Design review: a nanobody against a RimI-like acetylase from Runella

The surface this nanobody covers is a stretch of β-strands with neighbouring loops and helices, where aromatic and aliphatic side chains lie among charged ones. It belongs to the ribosomal protein S18 acetylase RimI-like enzyme of Runella, and the sequence shown may be one domain of that protein. All structures and binding changes described here are computed predictions, not observations.

Target sequence: MEITLRPYELSDRTALEEIFMMNTPKYFDPKELGDFLEYLDIFGDDYVVAVVDRRIVGGGGYWVRSFDQQGGLSWAFVHPDFQGTGVGKELALYRIDQIRQSGVAKTILVETSQHSFGFYEKLGFKLLNRQIDYWAKGIDLYSAVLEL

Starting binder: QVQLQESGGGLVAAGGSLRLSCAASGNIRKIHVVGWYRQAPGKERELVASIVRVGLTGYADSVKGRFTISRDNAKNTVYLAMASLKPEDTAVYYCAADLSPRGGLRSRDNDEFHYWGQGTQVTVSS

The two are predicted to dock like this:
């Protein structure tokens, strides 16, 4: 299976909306859809999409902040049929590498859920904090950091 | 909507200390980072300290070792403890906050935070 990563384009928005909703309610609360779409509209230049056989199958964003030398991962999700196939790992490794190549960040922050933390832990992220029901009832905040 | 209210400013002698408070209210779950800016007369506003939701902090070189930013999660309040104050620390200090990482800042730009307090004056006499 060949996975292609490329920048988000406005034409991808509807497909990403559909995939986001397929990841609810387990990984995201449906109420967060508005926040995600607003994020794409304002910060879409910082979003990466994953493509398999000309089909969008997932995405994720990243950021770097020079003042406090921190980077971060945001809004990552994968189409259910492509979960466990390496798409999420490719998206994460690419974004981590871009942050590292910036030469600015000393740490990478991810704010995720109990459902996805194990994935980041395998990539070397260490848990700093958790808050029960932070995102929604049944969806906890897991805040984790990767030292660069 | 997020509202921020600063308190704790005032007049203090050089070498003295103050603690500023920034109380947050409204839809505070979206706040990713809180920062303290200052603006001295005739100067541009500068970010001097920041704290992200998980407790990671940043400081401007001019205040490292003298200023400490901290957070009380139970009170939704961020503090700036300022020690060894100098006349050049005289400024209006503003609390500012920006959005959750899920609706976060562009990677190259954190110059403007989305929410701002009204400011509190700190005056350090020689």
């Amino acid at each position: 299976m060949e996975i292609t990563l490329r920048p988000y384009e406005l034409s991808d928005r509807t497909a990403l909306e559909e995939i986001f909703m397929m990841n609810t309610p387990k990984y995201f609360d449906p109420k967060e859809l508005g926040d995600f779409l607003e994020y794409l509209d304002i910060f879409g230049d910082d979003y990466v999409v994953a493509v398999v056989d000309r089909r969008i199958v997932g995405g994720g964003g990243y950021w770097v902040r020079s003042f406090d030398q921190q980077g971060g991962l945001s809004w990552a999700f994968v189409h259910p049929d492509f979960q466990g196939t390496g798409v999420g790992k490719e998206l994460a490794l690419y974004r981590i590498d871009q942050i590292r190549q910036s030469g600015v960040a000393k740490t990478i922050l991810v704010e995720t859920s109990q459902h996805s933390f194990g994935f980041y832990e395998k990539l070397g992220f260490k848990l700093l904090n958790r808050q029960i029901d932070y995102w929604a009832k049944g969806i906890d905040l897991y805040s984790a950091v990767l030292e660069l | 909507q997020v509202q921020l209210q600063e308190s704790g400013g005032g007049l203090v002698a050089a070498g003295g200390s103050l603690r500023l408070s920034c109380a947050a209210s409204g839809n505070i779950r979206k706040i990713h980072v809180v920062g303290w800016y200052r603006q001295a007369p005739g100067k541009e506003r500068e970010l001097v300290a920041s704290i992200v939701r998980v407790g990671l902090t940043g400081y401007a070189d001019s205040v490292k070792g003298r200023f400490t930013i901290s957070r009380d999660n139970a009170k939704n309040t961020v503090y700036l403890a300022m020690a060894s104050l100098k006349p050049e620390d005289t400024a209006v200090y503003y609390c500012a906050a920006d959005l959750s990482p899920r609706g976060g800042l562009r990677s190259r730009d954190n110059d403007e935070f989305h929410y701002w307090g009204q400011g509190t004056q700190v005056t350090v006499s020689s």

Numbering is sequential along each chain and follows no antibody scheme. At the start, the binder's CDR1 places Arg29 against target Tyr134 and Trp135, and pairs Lys30 with target Asp35. In CDR2, Arg53 binds target Glu111 and Tyr134, Val54 rests on target Leu109, Leu128 and Ser143, and Leu56 meets target Gln70. Binder Leu47 and Ser50 cover target Phe67, while CDR3 reaches target Phe28, Glu32, Phe43, Arg65, Trp75 and Trp135. Each variant is built on the incumbent, the best design so far, and compared with it.

1. With K30P, the predicted association with the target deteriorates sharply. Lys30 in CDR1 forms a salt bridge with target Asp35, whereas the proline variant cannot be placed on the target with confidence. Proline removes the charge and restricts the backbone, and either could be responsible. The starting design remains the incumbent.

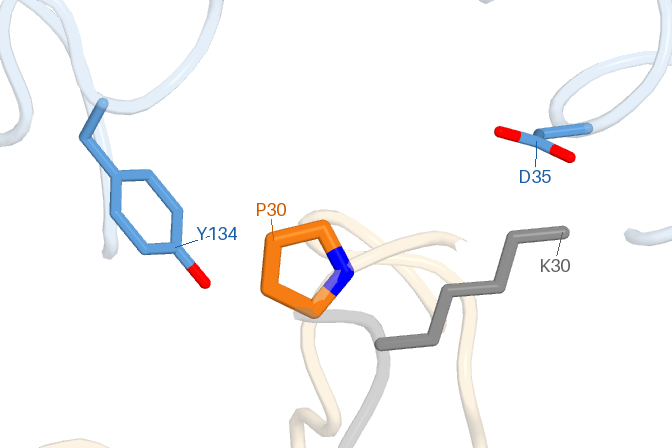
K30P with target Asp35 and Tyr134, showing the old side chain in gray, the new one in orange and target residues in blue. Dashes in these pictures mark polar contacts in a single prediction; a bond that most other predictions lack is treated as absent in the text.

2. H32F is predicted to help binding. His32 in CDR1 only grazes target Trp63, Arg65, Leu109 and Glu111. Phenylalanine settles against Trp63, Leu109 and Glu111, and the binder shifts on the target. A larger, nonpolar ring plausibly suits the tryptophan and leucine better than a polar imidazole does. H32F is carried forward.

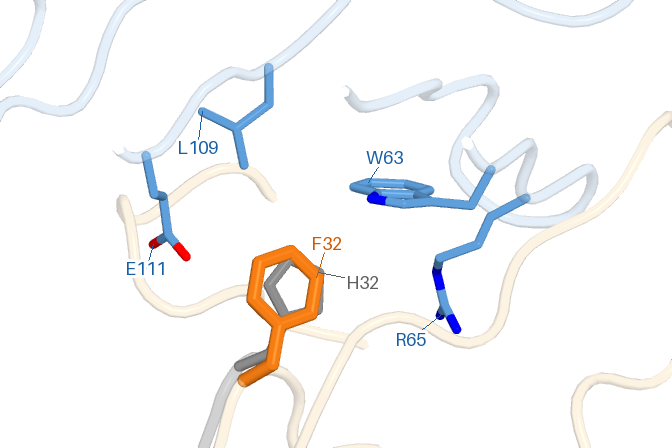
H32F with target Trp63, Arg65, Leu109 and Glu111.

3. For the R106Y variant, we'd expect weaker binding than the incumbent's. Arg106 in CDR3, which lay against target Phe43 at the start, has no consistent partner in the incumbent, and tyrosine merely brushes target Val64. These contacts do not explain the loss. Arginine stays.

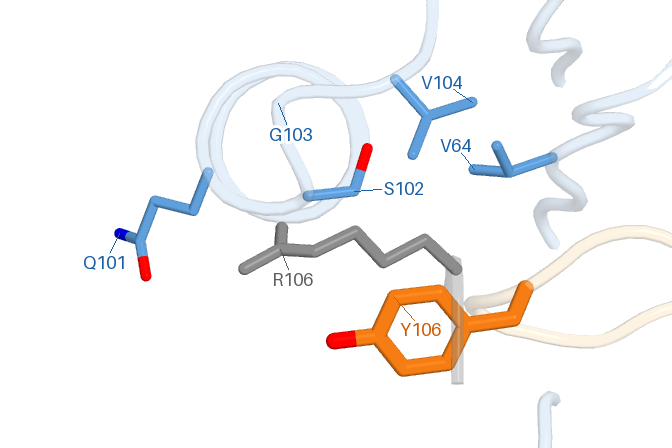
R106Y with the target's Val64, Gln101, Ser102, Gly103 and Val104.

4. In silico, V54Y should lower affinity. Tyrosine keeps this CDR2 position's contacts with target Leu109, Leu128 and Ser143 and adds a hydrogen bond to target Gln70. The binder moves, however: its Arg102 regains target Phe28, Glu32 and Trp75, while its Leu105 leaves target Tyr62. The ring may be too large to fit without displacing the binder, a cost the added contacts apparently do not repay. Valine stays.

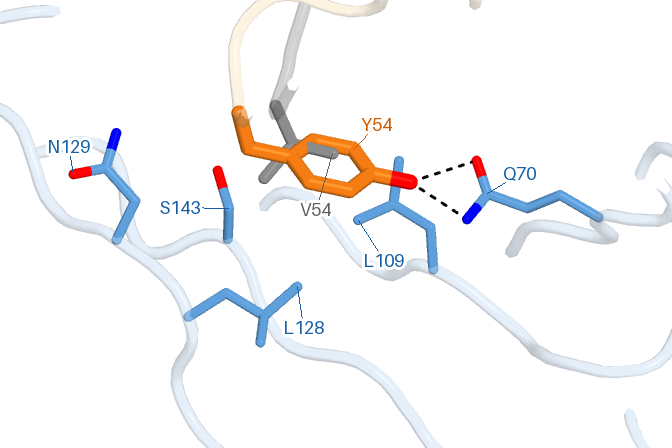
V54Y with target Gln70, Leu109, Leu128, Asn129 and Ser143.

5. With G103I, the modelled association seems to weaken. Gly103 in CDR3 lightly touches target Phe43, Trp63 and Val64, and isoleucine is just as loosely engaged with Phe43, Asp46, Val64 and Arg65. The side chain finds no firm seat and may cost the loop a backbone shape that glycine allows. The incumbent stands.

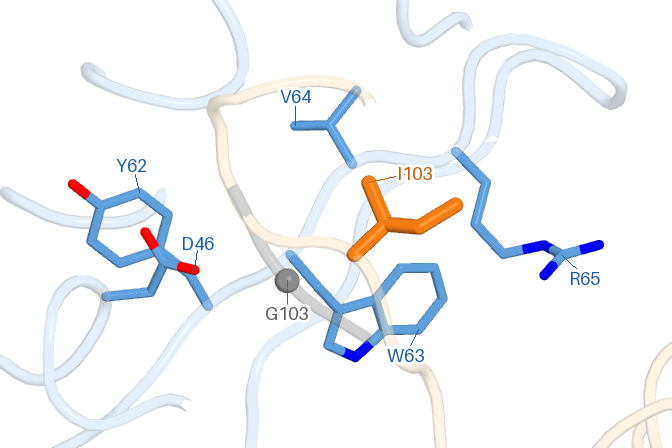
G103I with target Asp46, Tyr62, Trp63, Val64 and Arg65.

6. I28T + V33I helps binding in the prediction. Both replacements lie in CDR1. Position 28 makes no lasting contact with the target as either residue, while position 33 goes from skimming target Arg65 to skimming both Arg65 and Asp68. So small a difference does not explain the gain, and neither replacement can be credited alone. Both are carried forward with H32F.

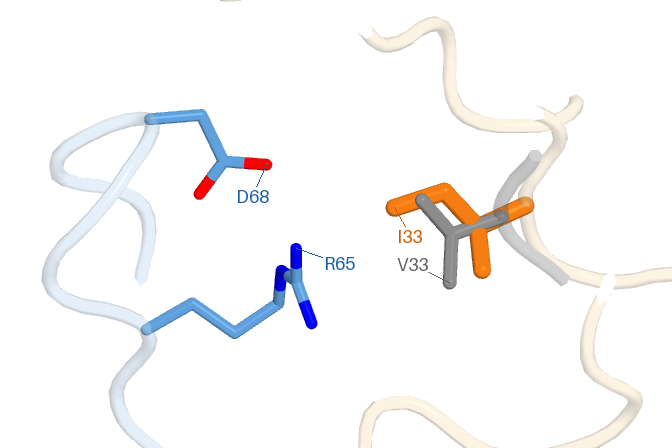
V33I with target Arg65 and Asp68.

7. For L105T, we'd expect binding on par with the incumbent's. Leu105 in CDR3 hydrogen-bonds through its backbone to target Asp46 and lies against target Tyr62 and Val64. Threonine keeps the backbone bond and Tyr62, gives up Val64, and adds a side-chain hydrogen bond to Asp46. Binder Ser100 also gains target Phe43, and binder Arg108 bonds to the backbone of target Ile42. The new contacts appear to offset the lost nonpolar one, and leucine is retained.

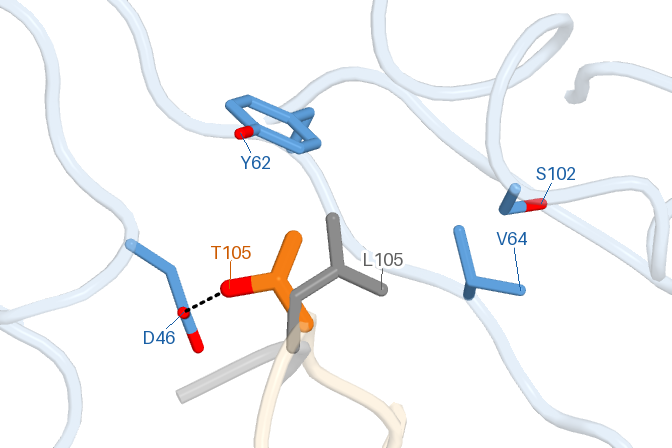
L105T with target Asp46, Tyr62, Val64 and Ser102.

8. In silico, L105D should reduce affinity. Aspartate loses leucine's backbone bond to target Asp46 and its contacts with target Tyr62 and Val64. Only a faint touch on Asp46 remains, and the binder repositions. Repulsion between the carboxylates is a likely cause, since the similarly sized but neutral threonine is tolerated. Leucine stays.

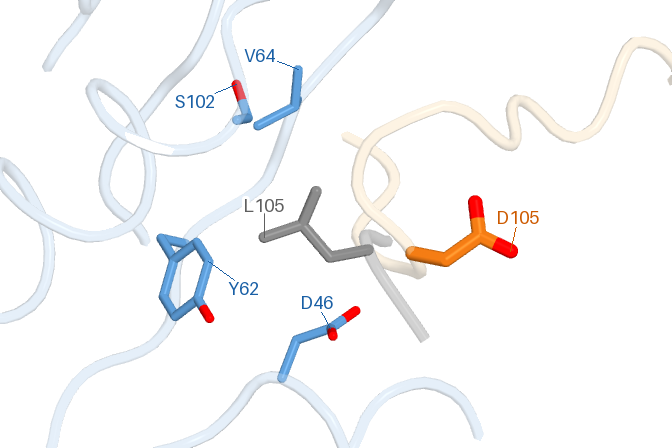
L105D with target Asp46, Tyr62, Val64 and Ser102.

9. With S107N, the computed association deteriorates. Ser107 in CDR3 sits at the fringe of target Phe43 and Asp46, whereas asparagine only grazes target Val64. The larger amide may fit poorly beside Asp46, though such light contacts are thin evidence. Serine is kept.

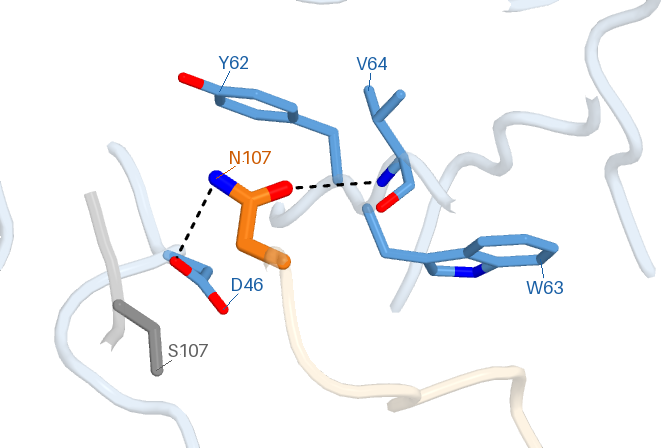
S107N with target Asp46, Tyr62, Trp63 and Val64, the old binder being laid onto the new pose.

10. G103F is predicted to hurt binding. Glycine in this incumbent brushes target Trp63, Val64 and Arg65, but phenylalanine finds no consistent partner at all. As with isoleucine, added bulk buys no packing, which suggests that the loop needs this position small or flexible. Glycine stays.

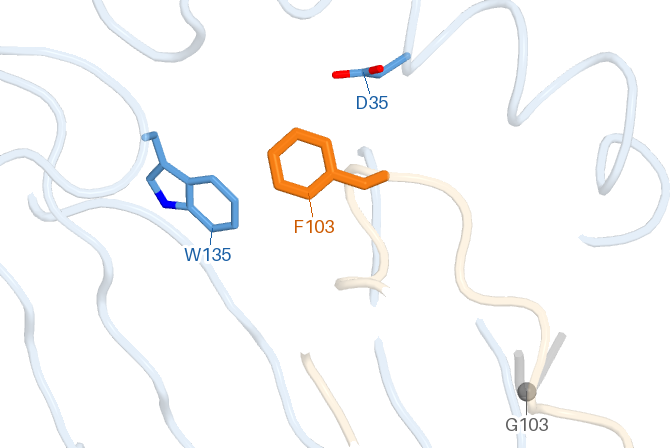
G103F with target Asp35 and Trp135, the old binder being laid onto the new pose.

11. For V52H, we'd expect binding to fall below the incumbent's. Val52 in CDR2 makes only passing contact with target Gln70, while histidine leans on target Trp63 and hydrogen-bonds to target Asp68. Binder Arg106 gains target Tyr62 and binder His114 gains target Phe43, but binder Leu56 loses Gln70. The imidazole may disturb the seating of CDR2, although the contacts give no clear reason for a net loss. Valine is retained.

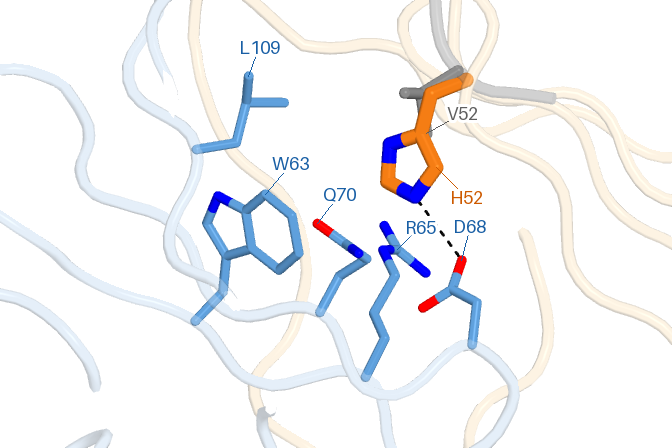
V52H with target Trp63, Arg65, Asp68, Gln70 and Leu109.

12. In silico, G104P should lower affinity. Gly104 in CDR3 just reaches target Asp46, and proline presses against both Asp46 and Tyr62. The binder shifts, bringing its Ser100 onto target Tyr39 and Phe43 and its Pro101 onto target Arg65. Despite these additions, the rigid ring may force a less favorable loop shape. The incumbent is unchanged.

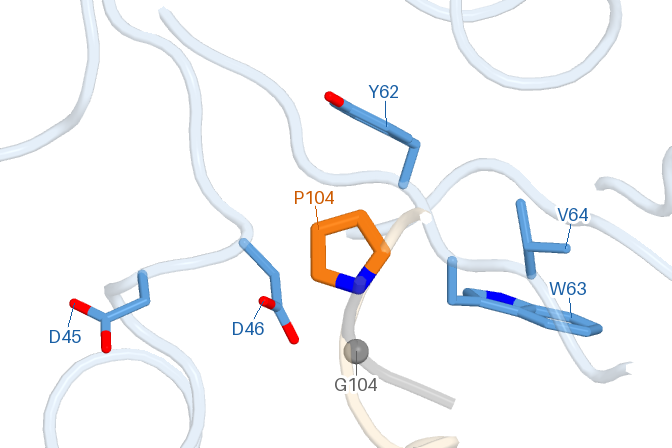
G104P with target Asp45, Asp46, Tyr62, Trp63 and Val64.

13. With L105I, the modelled association seems to worsen. Isoleucine lies against target Trp63 and Arg65, abandoning leucine's contacts with target Tyr62 and Val64 and the backbone bond to target Asp46. Branching near the backbone cannot be the whole explanation, because threonine shares it. Across the replacements here, predicted binding holds only when the Asp46 bond and the Tyr62 contact survive. Leucine stays.

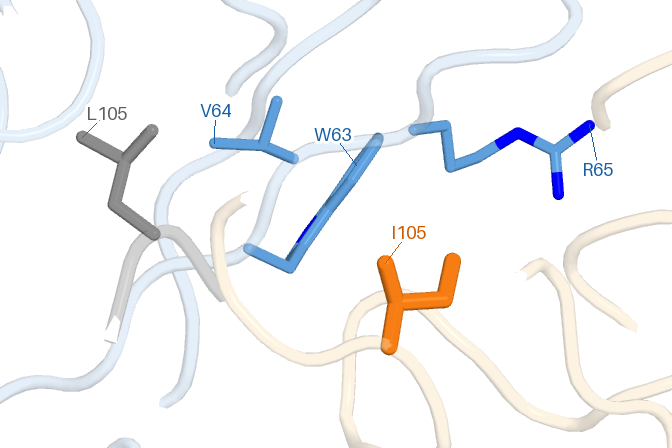
L105I with target Trp63, Val64 and Arg65, the old binder being laid onto the new pose.

14. G103M hurts binding in the calculation. Methionine trades glycine's light contacts with target Trp63, Val64 and Arg65 for an equally light one with target Phe43. Branched, aromatic and flexible side chains have now all lost ground here, which points to a need for glycine's small size or backbone freedom. Glycine is kept.

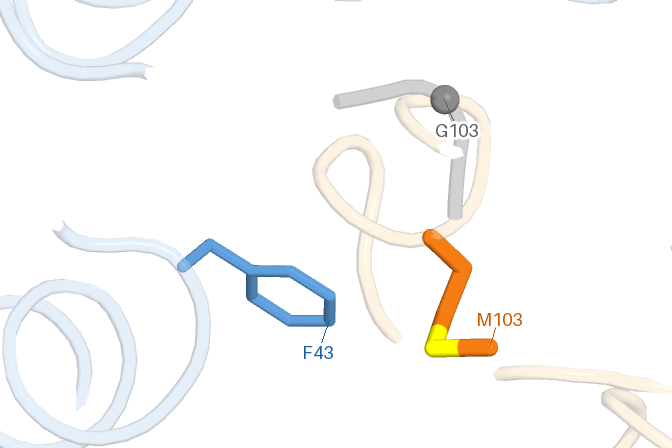
G103M with target Phe43, the old binder being laid onto the new pose.

15. For L56N + S100R, we'd expect much weaker binding than the incumbent's. In CDR2, asparagine keeps leucine's contact with target Gln70. In CDR3, arginine rests on target Phe43, which serine only skims. Binder Arg106 gains a hydrogen bond to the backbone of target Asp45, but binder Lys30 loses its salt bridge to target Asp35. That broken pair may contribute, though the loss cannot be assigned to either replacement. Neither is kept.

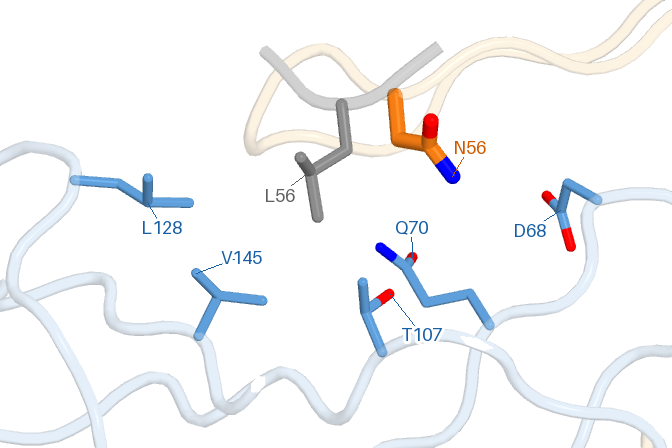
L56N with target Asp68, Gln70, Thr107, Leu128 and Val145.

16. In silico, R53Y should lower affinity substantially. Arg53 in CDR2 forms a salt bridge with target Glu111 and both hydrogen-bonds to and lies against target Tyr134. Tyrosine gives all this up for a hydrogen bond and packing with target Gln131, while binder Ser107 picks up target Trp63. A neutral ring apparently cannot stand in for a guanidinium group that serves an acid and an aromatic neighbour together. Arginine stays.

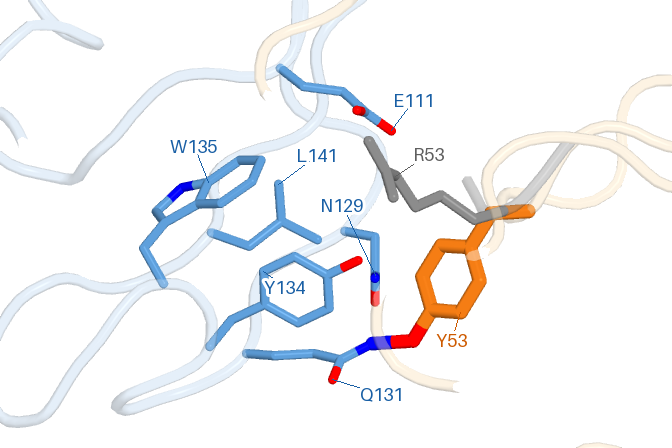
R53Y with target Glu111, Asn129, Gln131, Tyr134, Trp135 and Leu141.

17. With V34T, the predicted association improves. Neither valine nor threonine at this CDR1 position holds any contact with the target. The differences appear in CDR3, where Arg106 gains a hydrogen bond to target Tyr62 and the Ser107 backbone gains one to target Asp46. The effect is presumably indirect, perhaps through how the binder supports that loop. V34T is carried forward.

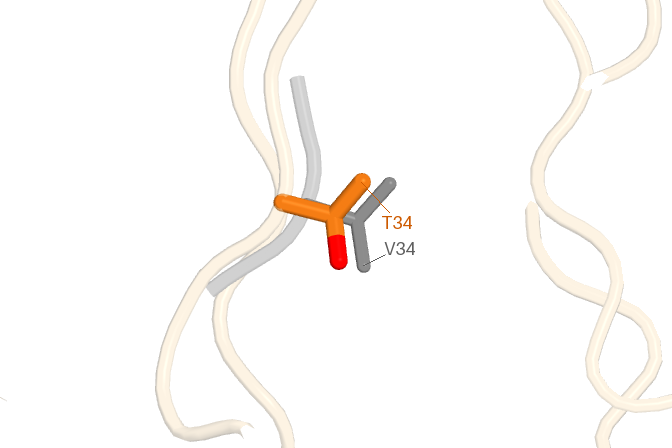
V34T, with no target residue near enough to be drawn.

The best design overall carries I28T + H32F + V33I + V34T, all in CDR1. It is predicted to bind far better than the starting design, and its interface is modelled with confidence.

Final binder: QVQLQESGGGLVAAGGSLRLSCAASGNTRKIFITGWYRQAPGKERELVASIVRVGLTGYADSVKGRFTISRDNAKNTVYLAMASLKPEDTAVYYCAADLSPRGGLRSRDNDEFHYWGQGTQVTVSS

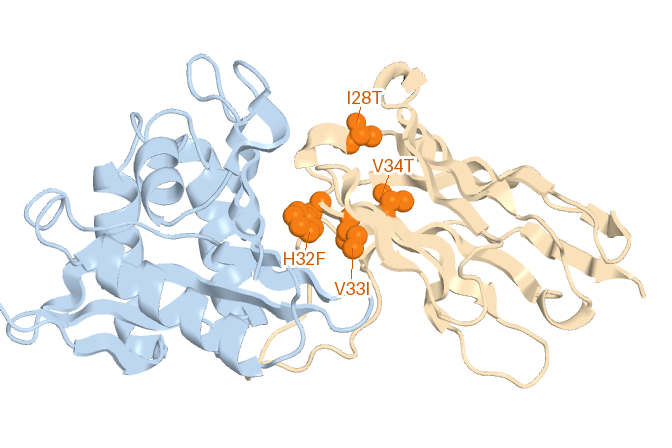
The final complex, with the target in pale blue, the binder in pale orange and the side chains that differ from the start as orange spheres.

For this target, the predictions favor a nonpolar aromatic at binder position 32, against target Trp63 and Leu109, and positive charges at Lys30 and Arg53, paired with target Asp35 and Glu111. Target Tyr134 is held by binder Arg53 and Arg29. Compact valine is preferred to tyrosine at binder position 54, over target Leu109, Leu128 and Ser143. Binder Leu47 and Ser50 cover target Phe67 at both start and finish, but are untested.

In CDR3, the predictions favor a loop whose backbone at Leu105, Arg106 and Ser107 hydrogen-bonds to target Asp46. Position 105 should also reach target Tyr62, as leucine or threonine does. In the final model, binder Pro101 meets target Trp63 and Arg65, and binder Arg102 and Ser107 cover target Phe43. With little or no direct contact, binder Thr34 and the Thr28 and Ile33 pair are also favored.

The predictions argue against proline at binder positions 30 and 104, bulky side chains at 103, aspartate or isoleucine at 105, tyrosine at 53 or 106, histidine at 52, asparagine at 107, and the L56N + S100R combination. Extra contacts alone are a poor guide on this surface, since several variants add them and still lose predicted affinity.